A minibinder against a DUF111 family protein from Lactobacillales

The target, a DUF111 family protein, has the sequence: MIECQVDDMTGEALGYLLRLLESQQEVLDVFYSPVKMKKDRPGVLITILTPSKDKESVAKILLKESSSFGVRYYDSERLILAREFTQVALLGGWLQLKIGYLDGKIIKVTPEYDDLVNLARDNHLALSQVYQKALVVIEEKFGSQIE

The starting design is a minibinder of 94 residues: GFRLRLEDFSEEQLAVIRRAYRRGLRGVDPDNISEEQLQIFAQIALYDVWRLGGMSEAEAEARAEAIVNALSPEELENVREFVREMKEYDRRLQ

The two are predicted to dock like this:
């Protein structure tokens, strides 16, 4: 994680910085949060998720392209579900399903968004209609297994 | 036995089959495609072709599913060969 607080950048400059950071392959995620700084000054906290091996290179980009003279970074831990992927046919196309396990038990199954979009486009259906059909398939295939 | 061949389809039918190929199998070595993926591709191809011919959604879905669930390993290898044909067909159209 890389963090930087700024209180003196324009919205245009922040927007440019966001797009630049999002274009970097080593940047996994970037977002801004409003923060209150010293003397009640409004500011923005810029937060970047990057692999630990890339943290210094990404931090240098942030220092170069923001108004800040310093950034903080730290390694973080996370608890994630064990994941498995499977595919099914739906509406004449592919649908990838992501299966989440906790303690060896399936606790969620979710359809891949991009596949839902393709199915909606190709069938001239609303995305919500495709999603509803995907949920039926998921219930049929996994319903008894989901905790 | 069950077999899909490029020569059995119209240009319109091949366009929808090619879309299915590109969405799920493009860039994958046909020798590395699992039997489950071959079943899914055949299911999609049959469904899409029959939908073009006017078959209802419900009937196309049921019929395609029934056929692909009954395919033997030998028939799945025929599907793999069709994927090789689709790969070459796709390459020529790029």
């Amino acid at each position: 994680m890389i963090e930087c607080q700024v209180d003196d950048m324009t919205g245009e400059a922040l927007g440019y910085l966001l797009r630049l950071l999002e274009s970097q392959q080593e940047v996994l995620d970037v977002f801004y949060s409003p923060v209150k700084m010293k003397k009640d000054r409004p500011g923005v906290l810029i937060t970047i998720l990057t692999p630990s091996k890339d943290k210094e290179s990404v931090a240098k980009i942030l220092l170069k392209e923001s108004s800040s003279f310093g950034v903080r970074y730290y390694d973080s831990e996370r608890l994630i579900l064990a994941r498995e992927f499977t595919q099914v046919a739906l509406l004449g196309g592919w649908l990838q399903l992501k299966i989440g396990y906790l303690d060896g038990k399936i606790i969620k199954v979710t359809p891949e968004y991009d596949d839902l979009v393709n199915l909606a486009r190709d069938n001239h259906l609303a995305l919500s209609q495709v999603y509803q059909k995907a949920l039926v398939v998921i219930e049929e295939k996994f319903g008894s297994q989901i905790e | 036995g069950f077999r899909l061949r490029l020569e059995d389809f119209s240009e319109e039918q091949l366009a929808v089959i090619r879309r299915a190929y590109r969405r799920g199998l493009r860039g994958v070595d046909p020798d590395n495609i699992s039997e489950e993926q071959l079943q899914i591709f055949a299911q999609i191809a049959l469904y899409d072709v029959w939908r073009l011919g006017g078959m209802s959604e419900a009937e196309a879905e049921a019929r395609a599913e029934a056929i692909v669930n009954a395919l033997s390993p030998e028939e799945l290898e025929n599907v793999r060969e069709f994927v090789r044909e689709m790969k070459e067909y796709d390459r020529r159209l790029q």

The site centres on two target strands, running from Thr86 to Trp94 and joined by a turn at Leu91 and Gly92. Here Ala89, Gly92 and Gly93 offer little side-chain bulk beside the large indole of Trp94. Neighbouring helices add polar residues, including Asn118, Arg121, Asp122 and Lys133. The binder lays its second helix against the strands, while its first reaches Asp122 and its third Lys133.

Below, residues numbered 86 or higher belong to the target, and the others to the binder. Each variant is made from, and compared with, the incumbent, the best design so far. All structures and binding outcomes are computed predictions rather than measurements.

According to the structural model, F41Y with I44T greatly decreases binding to the target. In the starting design, Phe41 and Ile44 both rest against target Trp94, and Ile44 also covers Ala89, Gly92 and Gly93. The variant cannot be placed reliably on the target. Each substitution brings a hydroxyl group to a nonpolar contact, which may be costly, but their effects cannot be separated.

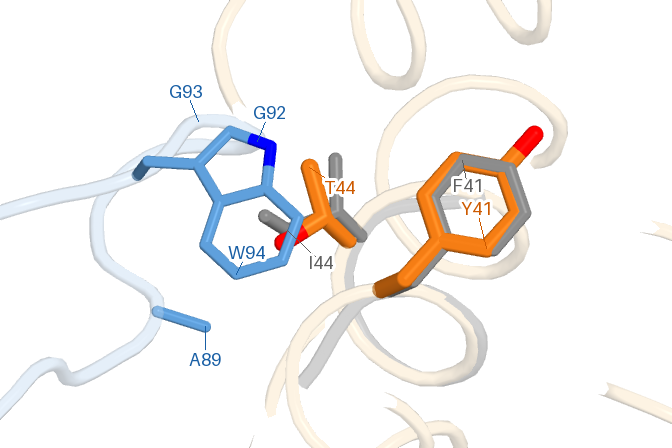
F41Y and I44T are laid onto the earlier pose near target Ala89, Gly92, Gly93 and Trp94, with old side chains gray, new ones orange and target residues blue. The close-ups each come from a single predicted structure, whose polar contacts are dashed; the text counts only contacts that most of the models share.

The likely effect of R23Q with Q43S is that binding gets much weaker. Binder Arg23 touches Asn118 and forms a salt bridge with Asp122, despite the nearby positive charge of Arg121, while Gln43 lies against Ala89. No dependable arrangement emerges for the variant. Losing the charge at one position and the reach at the other could both contribute.

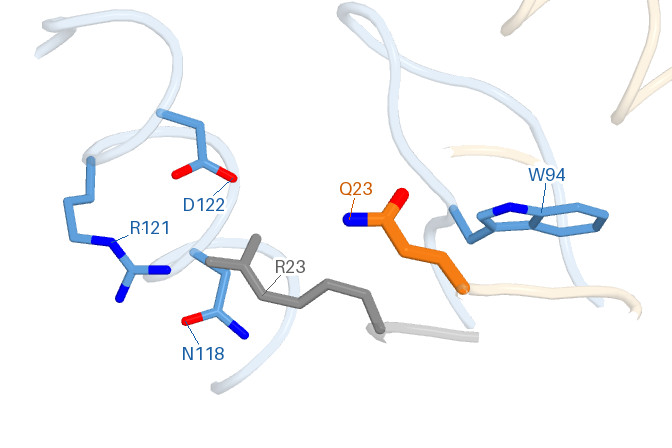
R23Q is shown with target Trp94, Asn118, Arg121 and Asp122.

For A20G with L25Q, the model expects binding to fall sharply. Gly20 keeps alanine's backbone hydrogen bond to target Trp94, but residue 25 leaves the indole and hydrogen bonds to Asp115. Phe41 also loses Trp94, Ile44 loses Ala89, and the Arg19 salt bridge to Asp122 breaks. The new polar contact seems a poor exchange, and glycine may also loosen the first helix.

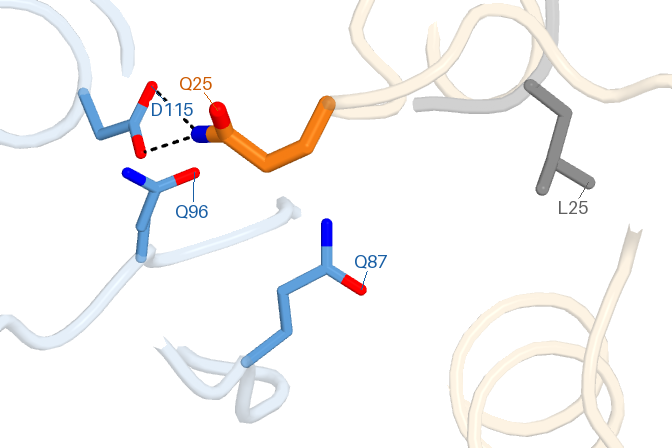
L25Q is shown near target Gln87, Gln96 and Asp115, with the old binder laid onto the new pose.

Think of R19K as a roughly neutral substitution for predicted binding. Arginine both lies against target Asp122 and pairs with its charge, whereas lysine keeps only the salt bridge. This suggests that the charge matters more than the extra packing. The starting design remains the incumbent.

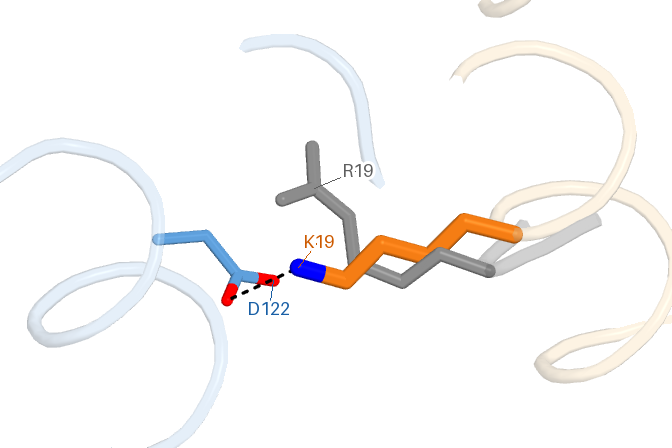
R19K is shown with target Asp122.

Consider A20E. It is predicted to help binding, and the variant becomes the incumbent. Glu20 retains the backbone hydrogen bond to target Trp94 and adds packing against Gly93 and Trp94. The longer side chain appears to gain enough contact to outweigh bringing its negative charge close to Asp122.

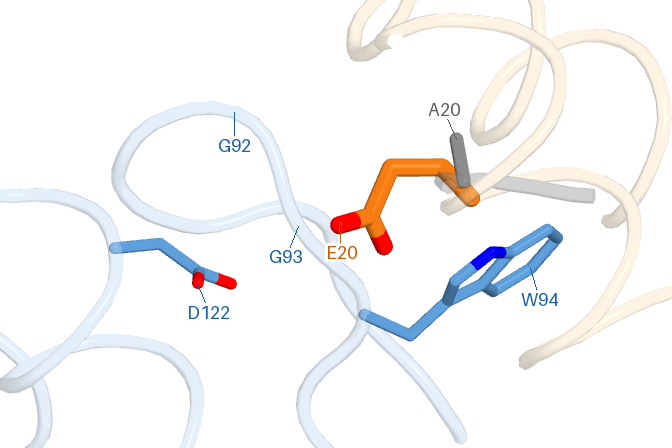
A20E is shown with target Gly92, Gly93, Trp94 and Asp122.

When E20R and Q37D are introduced, the modelled complex is far weaker. They replace the glutamate lying against Gly93 and Trp94 and the glutamine that hydrogen bonds to target Gln87. Arginine might seem a natural partner for nearby Asp122, but the variant's placement is too uncertain to show any such pairing, or to assign blame.

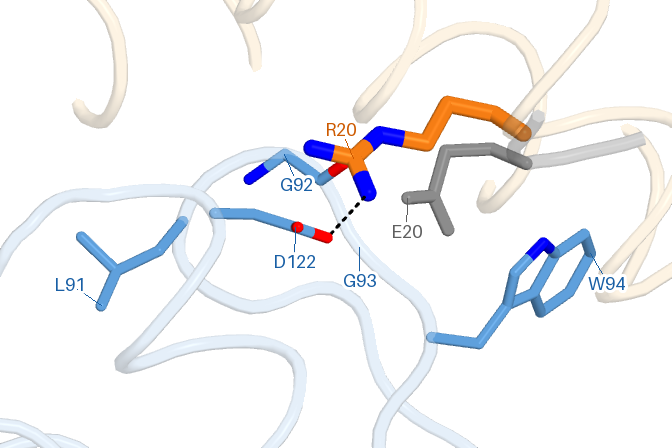
E20R is shown with target Leu91, Gly92, Gly93, Trp94 and Asp122.

According to the model, E20L alone greatly decreases binding. Where glutamate fits against target Gly93 and Trp94, leucine leaves the binder without a well-defined position. Nonpolar bulk is apparently not enough here; glutamate's shape or polar tip may matter.

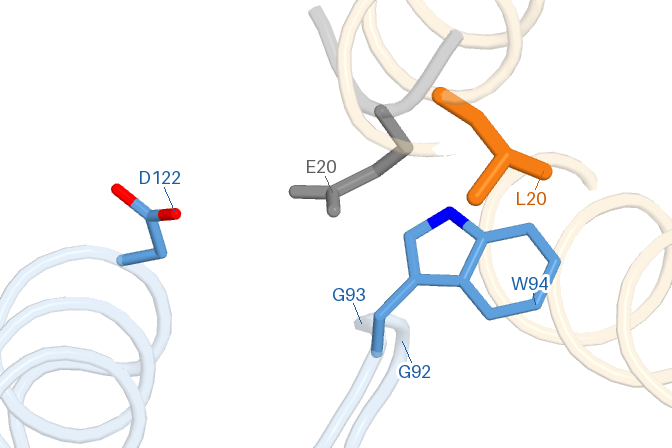
E20L is shown with target Gly92, Gly93, Trp94 and Asp122.

The predicted effect of I44L is that binding gets much weaker. Leucine touches the same target residues as isoleucine, namely Ala89, Gly92, Gly93 and Trp94, so the contacts do not explain the loss. One possibility is that a surface made so largely of backbone cannot adjust to a shifted branch point.

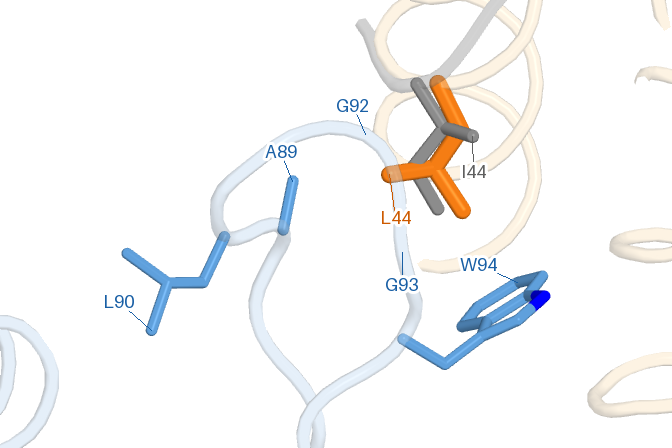
I44L is shown with target Ala89, Leu90, Gly92, Gly93 and Trp94.

For E20S with E57I, binding is expected to fall steeply. Ser20 keeps the backbone hydrogen bond but none of glutamate's packing. Residue 57 trades contact with target Leu91 and a salt bridge with Lys133 for contact with Leu125. Elsewhere, Tyr47 gains a hydrogen bond to Asn123 and Glu61 meets Leu91, while Gln37 loses its bond to Gln87 and Ile44 leaves Ala89. Either substitution could be responsible.

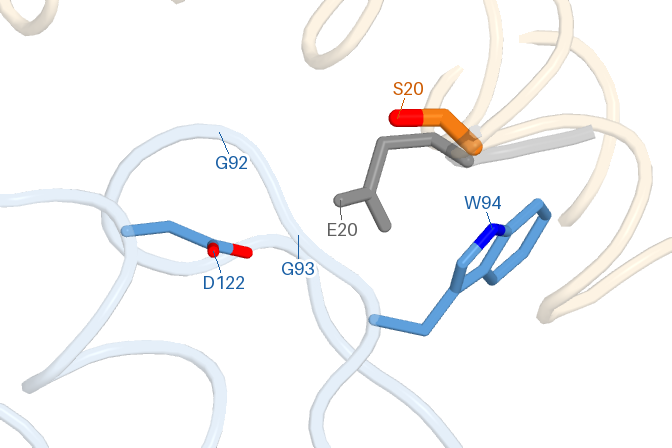
E20S is shown with target Gly92, Gly93, Trp94 and Asp122.

Think of I44V with E61L as a large downgrade to computed binding. Valine, one carbon smaller than isoleucine, no longer reaches target Ala89. Leu61 finds Leu91 where glutamate has no steady partner, and Gly24 gains a backbone hydrogen bond to Gln87. These gains apparently fail to offset the losses, which extend to Arg19's hold on Asp122 and Glu20's contact with Gly93.

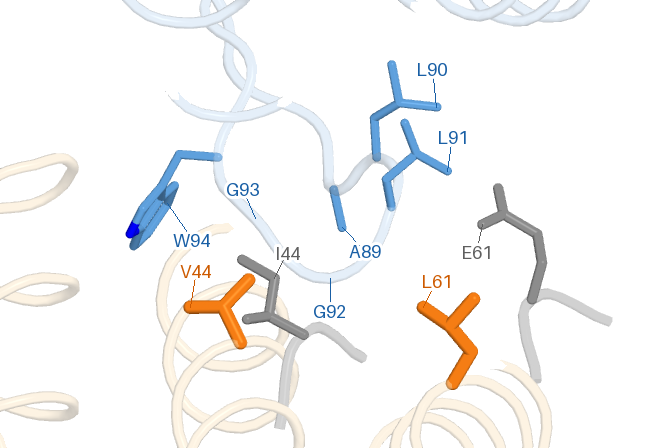
I44V and E61L are shown with the target stretch from Ala89 to Trp94.

Consider R26P with D48N. The pair helps predicted binding and joins Glu20 in the new incumbent. Asp48 simply lies against target Gly92, while Asn48 also hydrogen bonds to its backbone. An amide can donate a hydrogen bond to a backbone carbonyl, as a carboxylate cannot. Residue 26 has no lasting target contact in either form, but proline may stiffen its loop, so the credit cannot go to Asn48 alone.

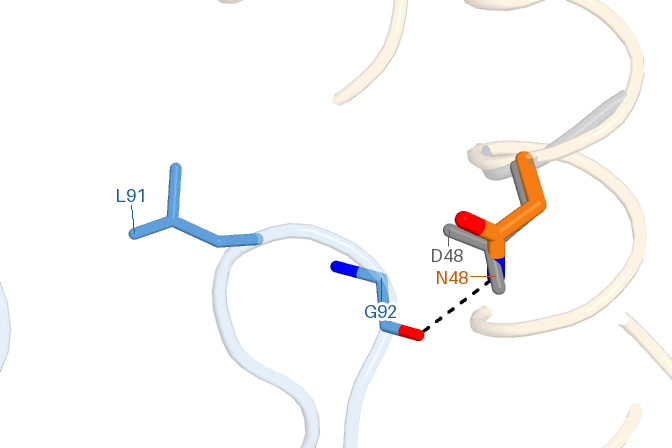
D48N is shown with target Leu91 and Gly92.

When R19Y and Q37Y are introduced, the predicted complex is weaker. Tyr37 settles against target Gln87, which Gln37 only grazes in the incumbent. Tyr19 replaces the salt bridge to Asp122 with a hydrogen bond, Arg23 loses its own bridge, and Glu20 loses its packing against Trp94. Depriving Asp122 of both salt bridges is a plausible cost.

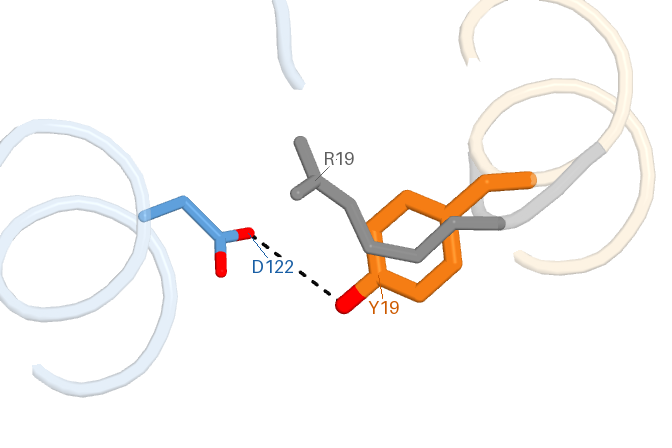
R19Y is shown with target Asp122.

According to the model, I40Q decreases binding. Ile40 spans target Gln87, Val88, Ala89 and Trp94, and glutamine keeps all but Gln87. Gly24 and Tyr47 gain hydrogen bonds to Gln87 and Asn123, respectively, but Arg19 and Glu20 lose some packing and the Glu57 bridge to Lys133 breaks. A polar amide probably suits this strand surface less well than a branched hydrocarbon.

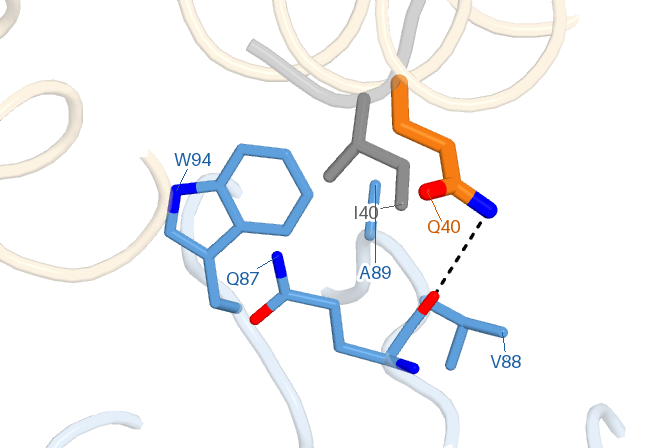
I40Q is shown with target Gln87, Val88, Ala89 and Trp94.

The expected effect of R23H with E57Y is that binding gets weaker. His23 meets target Trp94 instead of Asn118 and Asp122, and Tyr57 lies against Leu91, Leu125 and Lys133. Both positions give up salt bridges, which the ring contacts may not repay. Tyr47 and Glu61 gain hydrogen bonds, but Arg19, Glu20 and Ile40 lose some packing, and binder Glu65 nears the like charge of target Glu140.

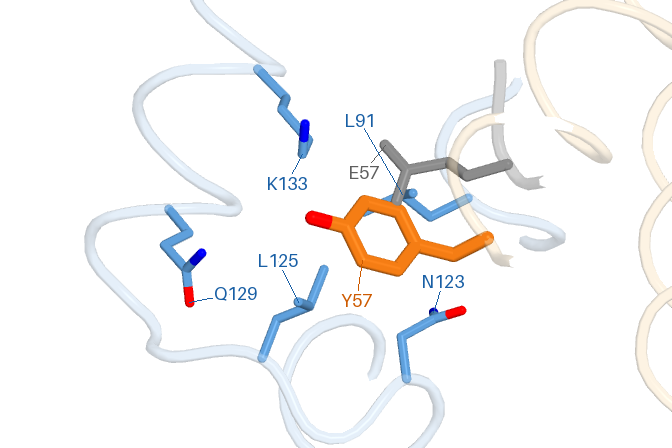
E57Y is shown with target Leu91, Asn123, Leu125, Gln129 and Lys133.

For E20V with Y47L, the model expects binding to fall a long way. Val20 retains only the backbone bond to target Trp94, and Leu47 keeps Gly92 but loses Leu91. Although Gly24 bonds to Gln87, Arg19 parts from Asp122 and Gln43 from Ala89. Both substitutions reduce packing around the turn, which may explain the decline.

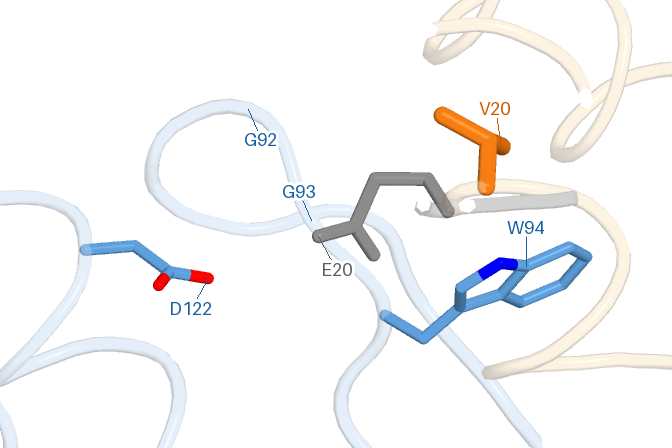
E20V is shown with target Gly92, Gly93, Trp94 and Asp122.

Think of Y47N as a downgrade to predicted binding. Like leucine, asparagine touches target Gly92 but misses Leu91. Binder Arg51 gains hydrogen bonds to Asn123 and the Leu91 backbone, while Glu57 loses its bridge to Lys133. Both replacements at this position are consistent with the tyrosine ring being useful for its reach across the turn.

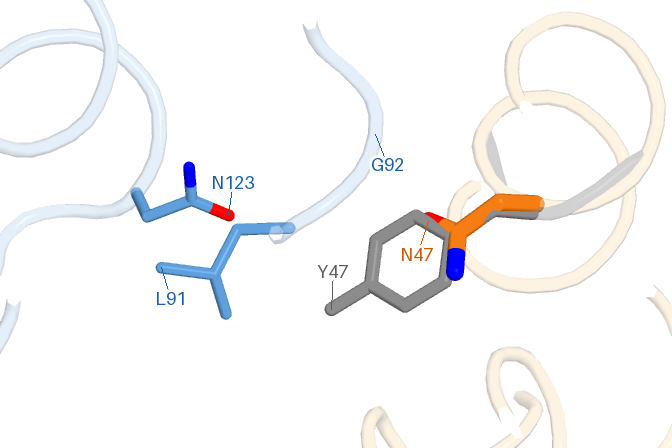
Y47N is shown with target Leu91, Gly92 and Asn123.

The best design overall carries A20E, R26P and D48N. It is predicted to bind far better than the starting design, and its interface is modelled with confidence.

Its sequence is: GFRLRLEDFSEEQLAVIRREYRRGLPGVDPDNISEEQLQIFAQIALYNVWRLGGMSEAEAEARAEAIVNALSPEELENVREFVREMKEYDRRLQ

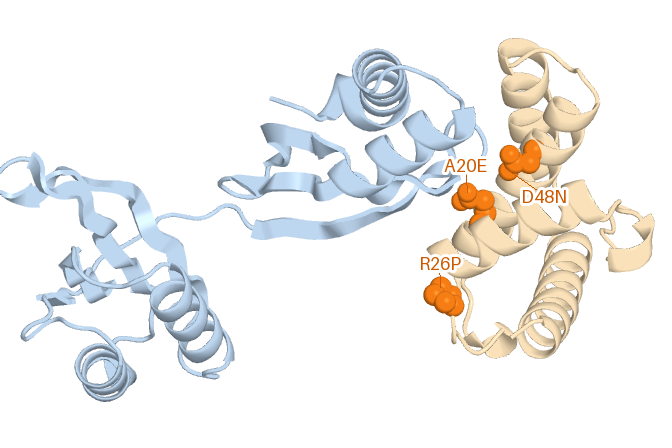
The whole final complex is shown with the target pale blue, the binder pale orange and the side chains changed by A20E, R26P and D48N as orange spheres.

Against this target, the predictions favor closely fitted nonpolar packing over the strands: isoleucine at binder positions 40 and 44, with Leu25 and Phe41 beside target Trp94. Around the turn they favor glutamate at 20, tyrosine at 47, and asparagine at 48 together with proline at 26. At the edges they favor complementary charges, with arginine or lysine at 19 and arginine at 23 facing Asp122, and glutamate at 57 facing Lys133. The evidence for positions 23, 25, 41 and 57 comes only from paired substitutions.

The predictions disfavor polar groups in the nonpolar patch, altered branching at 44, leucine at 20, smaller side chains at 47, and trading salt bridges for aromatic contacts. New contacts elsewhere are not expected to make up for disturbing this fit.